# Substitutions in a minibinder against a HIT family hydrolase

The target is a HIT family hydrolase from Similichlamydia.

Target sequence: MKTVFQKIIEGELPAEKILETEQLLVIKDIAPVSSHHFLIIPKKFYVTLDDLPDEELAISVEIFRVAKKLAKIFSLEGHYRLILNVGAQGGQSVFHLHVHFIGGDLLEGQSILQTH

Starting binder: QKKKSKKSERKKYRKRQLRIYRAAAKRILRKLKEIRKEAPKSNGEEFEKAAKLWMEEKLQGLIAALQ

Folding the sequences together gives this model.
Amino acid sequence: MKTVFQKIIEGELPAEKILETEQLLVIKDIAPVSSHHFLIIPKKFYVTLDDLPDEELAISVEIFRVAKKLAKIFSLEGHYRLILNVGAQGGQSVFHLHVHFIGGDLLEGQSILQTH
Amino acid sequence: QKKKSKKSERKKYRKRQLRIYRAAAKRILRKLKEIRKEAPKSNGEEFEKAAKLWMEEKLQGLIAALQ
């Protein structure tokens, strides 16, 4: 069964796309906690970080490169978090590997602890 | 005394996790209601459908964490 992120990557569902590389898609989070809350999503499917084979860890370089680019685009250098939740007990709610980029002011009533 | 402290800490951790996940589920449900109330723009029905599916998937994942 395809995850919602796989459906978005394949064009079956719409999302607010921020940027896209060969290996990654960046979209806005549907339940943001800050003024700039994006998801950096590998197009290749893995459930969690634990499911990413060691020989494929090079995708992490691209994730960090994209995160730095987002910070520049939105003038958030020095003012953001990257959160990678691993597994349900680690706060992951969509079981498709993704990294939260959270920058800018928290929205009213929101907390970093609410990132899932 | 040490045994009691560890068991109490596990119970406190589970209670906090339940509180966090229930609050997240409430925010998801509120967001779904807001999406339904917004006047649709061009392609609004497709985005509403996608937002609903996405939020439902997040809710299922949060429920899985509560086991």

All structures and binding outcomes here are computed predictions, not assay measurements.

1. The candidate makes the binder substitutions Lys31Leu/Ala65Glu. Lys31, in the first helix, grazes target Ile30; Ala65, in the second, rests on target Ala88 and hydrogen-bonds through its backbone to Gln89. Predicted binding trails that of the starting design, which remains the working design. No reliable pose emerges, possibly because glutamate is too large or charged to sit against Ala88.

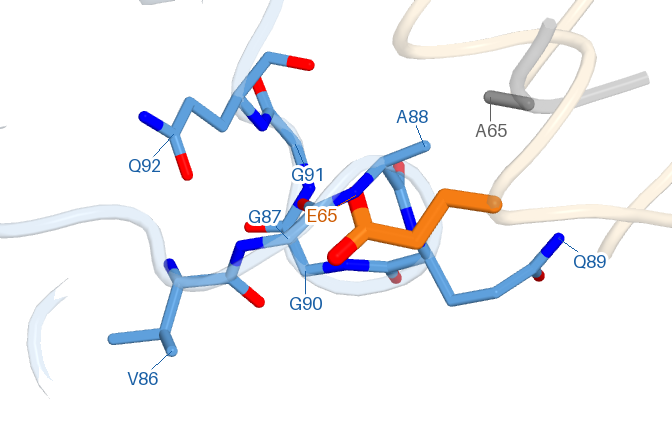
Ala65Glu near target Ala88 and Gln89, with the old side chain gray, the new one orange and target residues blue. Each close-up shows one of several predicted models, with close polar atoms joined by dashes; the text counts only contacts that most of the models share.

2. Leu53Gln/Lys58Glu changes second-helix residues that touch target Leu13 and Ser93, respectively. Placed in the working design, the pair shifts predicted binding unfavorably. The binder's placement becomes uncertain; losing a hydrophobic partner for Leu13 and reversing a charge could both contribute.

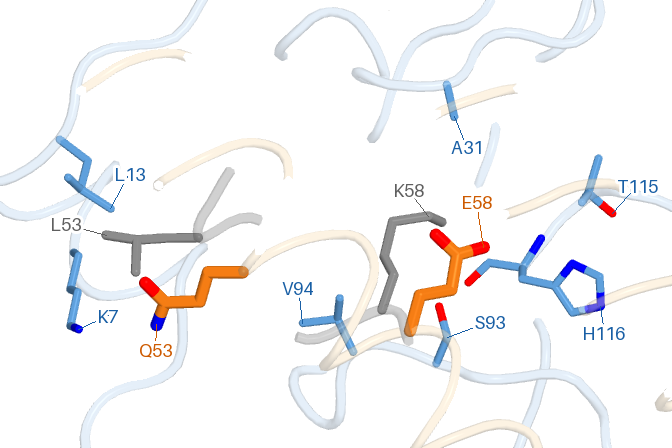
Leu53Gln/Lys58Glu near target Leu13 and Ser93.

3. In Arg27Thr/Gly61Gln, the first-helix arginine lies against target Gln114, while the second-helix glycine skims target Ala88, Gln92, Ser93 and Phe95. The substitutions may render the binder less potent at binding. The model finds no dependable pose. Threonine has less reach, and glutamine may crowd a close approach.

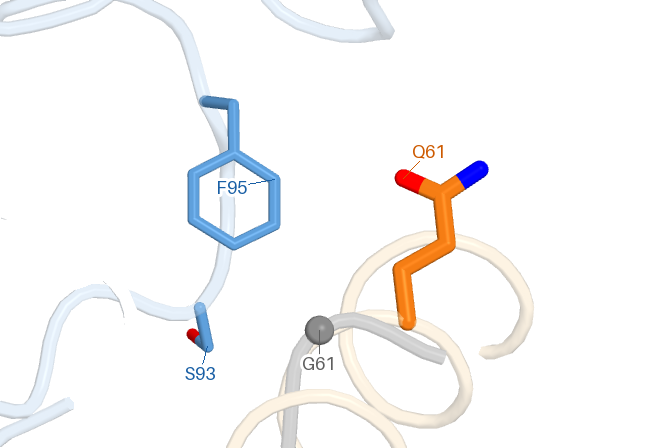
Gly61Gln near target Ser93 and Phe95.

4. Lys58Ile/Gly61Leu puts hydrophobic side chains at binder positions bordering target Ser93. Binding is predicted to be impaired. Without a convincing pose, the reason is open, but these branched groups may suit the partly polar loop poorly.

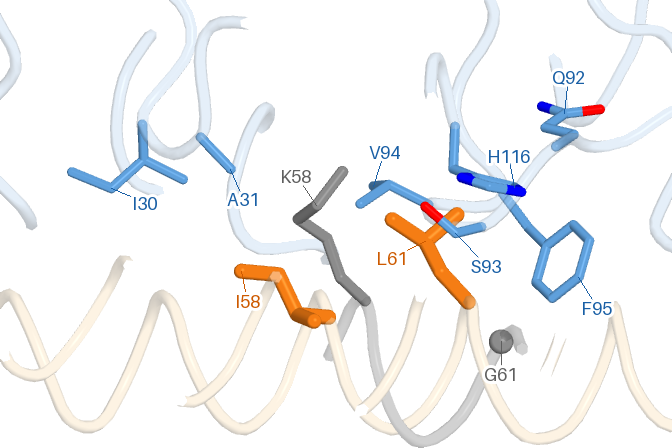
Lys58Ile/Gly61Leu near target Ser93, Val94 and Phe95.

5. Ala24Asp/Arg27Trp alters the first helix, where Ala24 brushes target His116 and Arg27 meets target Gln114. Once it is introduced, the binder is expected to become weaker. The complex is poorly defined; a short acid and a rigid ring may both fit badly near the target's tail.

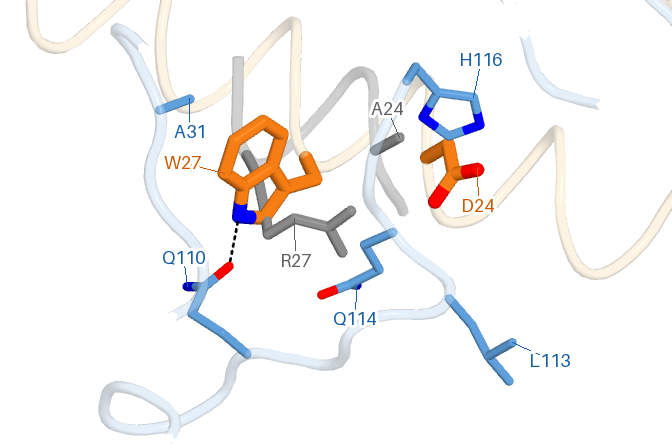
Ala24Asp/Arg27Trp near target Gln114 and His116.

6. Lys58Gln/Ala65Asp replaces the binder residues lying on target Ser93 and Ala88. The prediction is that this candidate probably binds worse. No pose is well supported. As in candidate 1, an acid at binder position 65 is suspect, though the lost lysine may also matter.

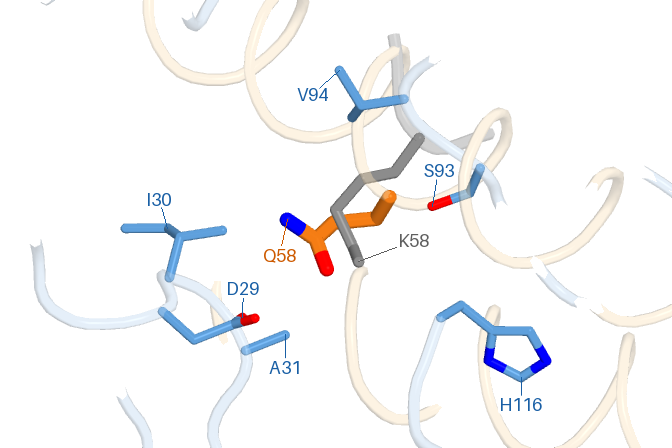
Lys58Gln near target Asp29, Ser93 and Val94.

7. Arg27Lys/Ala51Pro affects the arginine beside target Gln114 and a second-helix alanine on target Ile30. The variant's computed binding falls behind that of the working design. Its position on the target is unresolved. Lysine keeps the charge, whereas proline removes a backbone hydrogen-bond donor and may distort the helix.

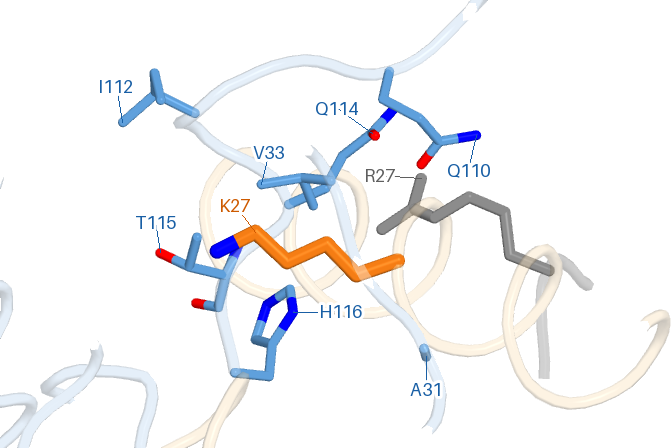
Arg27Lys near target Gln110 and Gln114.

8. Lys58Tyr/Ala65Gln again changes the binder's contacts with target Ser93 and Ala88. In the working design, it moves predicted binding in an unfavorable direction and yields no trustworthy pose. Glutamine is neutral, so any problem at binder position 65 may be size, although Tyr58 could equally be responsible.

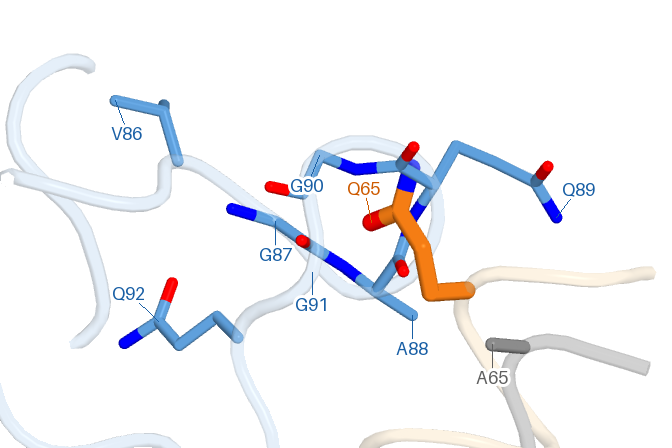
Ala65Gln near target Ala88 and Gln89.

9. Ala64Ile/Ala65Gly replaces neighboring alanines, the first only just reaching target Ala88 and the second resting on it. The pair is predicted to make the binder more potent, and this candidate becomes the working design. Binder Ile64 lies against target Ala88 and Phe95, while Gly65 retains the backbone hydrogen bond to target Gln89. Added hydrophobic burial is a plausible cause, perhaps helped by the room glycine leaves.

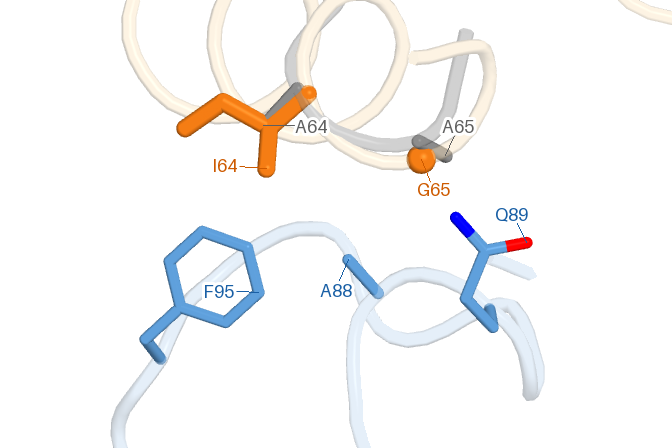
Ala64Ile/Ala65Gly near target Ala88, Gln89 and Phe95.

10. The candidate carries Arg27His/Trp54His. Arg27 now hydrogen-bonds to the backbone of target Ala31 besides touching Gln114. Trp54, in the second helix, contacts target Val4, Phe5, Ile8, Ile27, Asp29, Ile30 and Leu39. Modelled binding is impaired. Binder His27 hydrogen-bonds to target Ala31, Pro32 and Gln110, but His54 reaches only Val4, Phe5 and Ile30, and the bond to target Gln89 disappears. The smaller, more polar ring probably underfills a hydrophobic pocket.

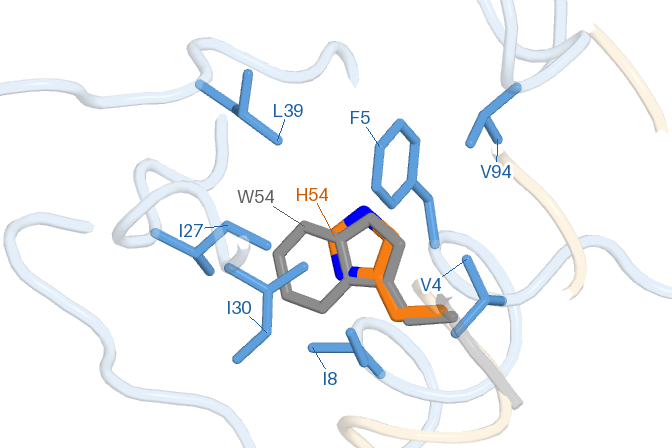
Trp54His near target Val4, Phe5, Ile8 and Ile30.

11. Ala24Lys/Phe47Met changes the alanine grazing target His116 and a second-helix phenylalanine on target Pro14 and Ala15. With both introduced, the binder is predicted to become far tighter, and the pair enters the working design. Binder Lys24 hydrogen-bonds to target Gln110 and the backbone of Ala31 and Pro32, while Met47 stays on Pro14. Binder Ile28 gains contact with target Ile30 and Ala31, although Arg27 loses its contacts and Gly65 its hydrogen bond. Lysine's long reach and amino group probably suit this cluster of acceptors, but its effect is not separated from methionine's.

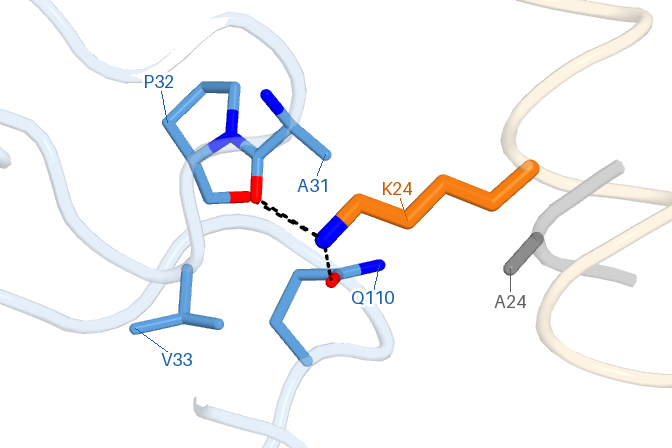
Ala24Lys near target Ala31, Pro32 and Gln110, with the earlier binder overlaid on the new pose.

12. In Ile20Arg/Met55Leu, the first-helix isoleucine hardly reaches target Gln114, and the second-helix methionine lies on target Ile30. The candidate is computed to be a better binder and becomes the working design. Binder Arg20 settles against Gln114, and Leu55 maintains the Ile30 contact. A longer, polar side chain may suit the glutamine, while leucine may hold the helix and its packing more firmly.

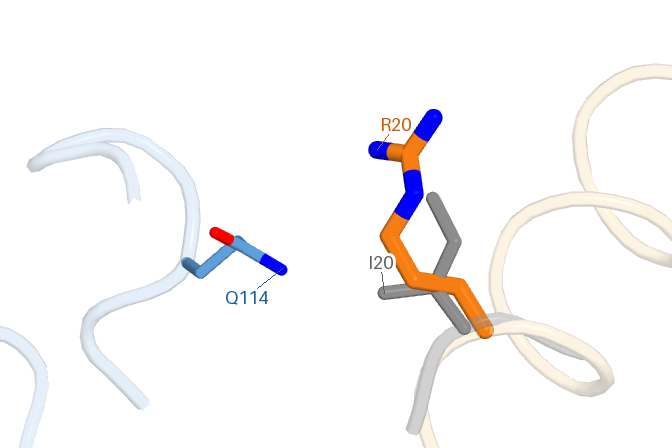
Ile20Arg near target Gln114.

13. Gln1Ser/Ala51Met changes the binder's first residue, which has no stable target contact, and the alanine on target Ile30. Predicted binding trails the working design's by a wide margin. Binder Met51 still touches Ile30, but Lys24 loses its bonds to target Ala31 and Pro32 and meets Gln114, while Lys58 engages target His116. The extra bulk may push the binder out of register.

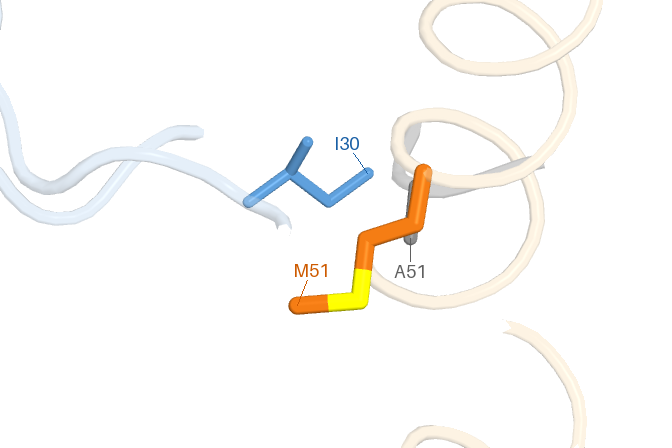
Ala51Met near target Ile30.

14. Lys24Phe/Ala51Ile replaces the lysine bonded to target Ala31, Pro32 and Gln110, along with the alanine on Ile30. Placed in the working design, it shifts predicted binding sharply for the worse. Binder Phe24 touches only Ala31, and Arg27 takes over Gln110. Binder Ile51 meets Ile30, but Leu55 leaves it and Leu62 leaves target His116. Phenylalanine cannot supply lysine's hydrogen bonds, and bulk at position 51 may compound the loss.

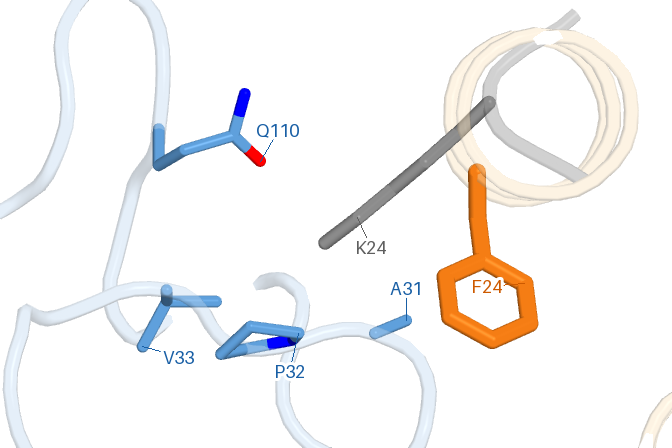
Lys24Phe near target Ala31, Pro32 and Gln110.

15. Lys58Arg/Gly61Asn changes the lysine that now hydrogen-bonds to target Ser93 and the glycine skimming the same loop. The pair may render the binder much less potent. Binder Arg58 forms a salt bridge with target Asp29, and Asn61 bonds to the Ser93 backbone and touches Phe95. However, binder Lys24, Glu57 and Ile64 lose their packing against target Gln110, Val94 and Ala88, respectively. The larger side chains may make local contacts at the expense of overall fit.

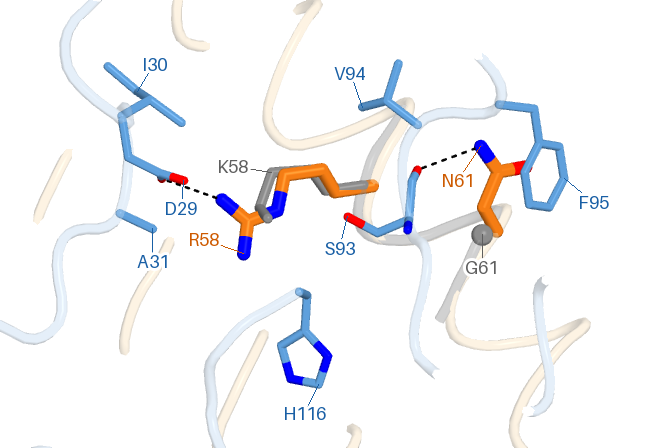
Lys58Arg/Gly61Asn near target Asp29, Ser93 and Phe95.

16. Ile28Tyr/Gly61Asn combines a substitution at the first-helix isoleucine on target Ile30 and Ala31 with one at the glycine beside target Ser93. Predicted binding is severely impaired. No credible pose remains, consistent with crowding at either site.

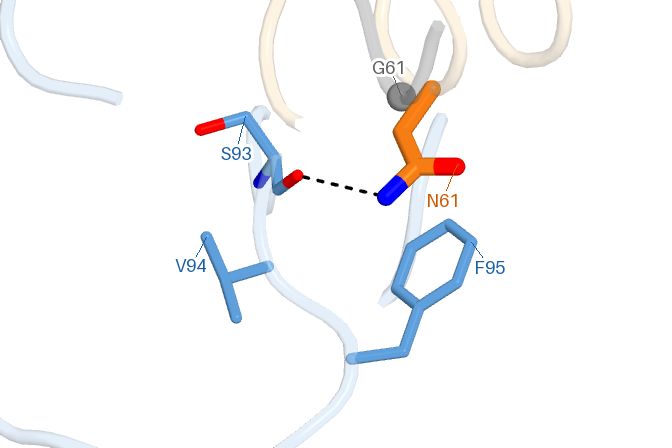
Gly61Asn near target Ser93, Val94 and Phe95.

17. Leu18Arg/Trp54Asn replaces a first-helix leucine without lasting target contact and the tryptophan in the target's hydrophobic pocket. Once it is introduced, the binder is expected to be far weaker. Binder Asn54 touches only target Val4 and Ile30. The pose shifts, Lys24 gives up target Ala31 and Pro32, and new backbone bonds form from binder Tyr21 to target Ala88 and from Arg27 to Ala31. Together with candidate 10, this suggests that tryptophan anchors the interface.

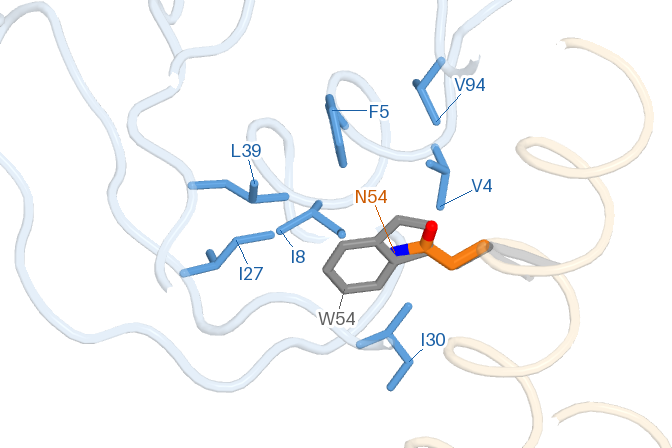
Trp54Asn near target Val4, Phe5, Ile30 and Leu39.

18. Tyr13Phe/Lys58Arg changes a first-helix tyrosine with no consistent target contact and the lysine bonded to target Ser93. The model marks this as probably a much worse binder. Binder Arg58 pairs with target Asp29 and touches His116 but leaves Ser93, and Lys24 no longer packs against target Gln110. Arginine is the likelier cause, given candidate 15, although these contacts hardly explain so large a drop.

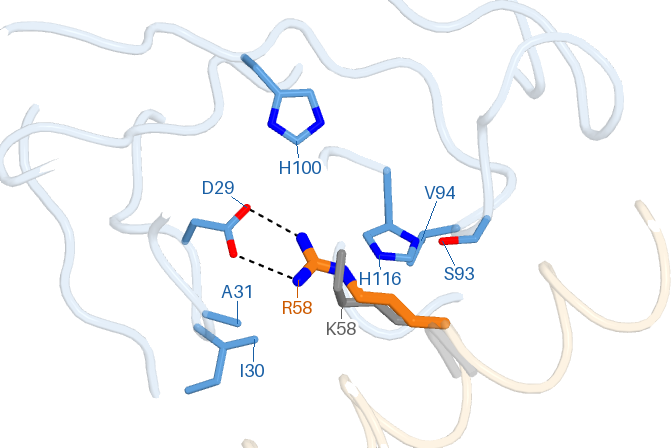
Lys58Arg near target Asp29, Ser93 and His116.

Candidate 12 is the best design overall, carrying Ile20Arg/Ala24Lys/Phe47Met/Met55Leu/Ala64Ile/Ala65Gly. Its interface is modelled with confidence, and its predicted binding far exceeds that of the starting design.

Final binder: QKKKSKKSERKKYRKRQLRRYRAKAKRILRKLKEIRKEAPKSNGEEMEKAAKLWLEEKLQGLIIGLQ

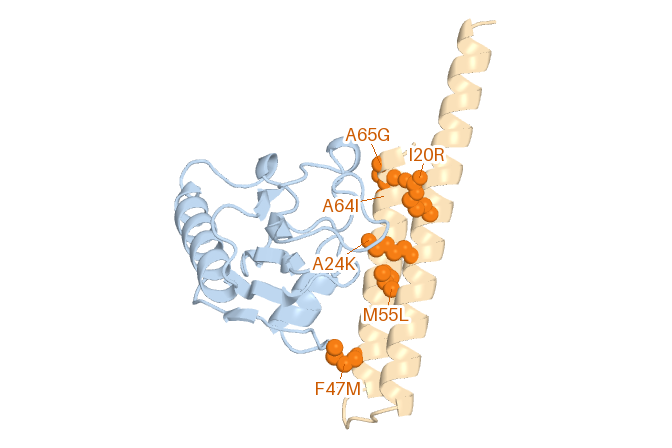
The final complex, with the target pale blue, the binder pale orange and side chains that differ from the start as orange spheres.

The predictions favor a binder built around Trp54, whose large ring fills the pocket lined by target Val4, Phe5, Ile8, Ile27 and Leu39. Hydrophobic side chains surround it: binder Ile28, Ala51 and Leu55 on target Ile30, and binder Met47, Ala50 and Leu53 along target Leu13 to Ala15. Farther along, binder Ile64 covers target Ala88 and Phe95, and Leu62 meets His116. Long polar side chains complete the interface, with binder Lys24 bonding to target Ala31, Pro32 and Gln110, Glu57 to the Val4 backbone and Lys58 to Ser93, and Arg20 lying against Gln114.

Because substitutions come in pairs, individual preferences remain inferences. The predictions favor keeping binder positions 51, 61 and 65 small and retaining lysine at 24 and 58. They disfavor smaller polar residues at 54, proline at 51, and arginine at 58, even though it offers a salt bridge.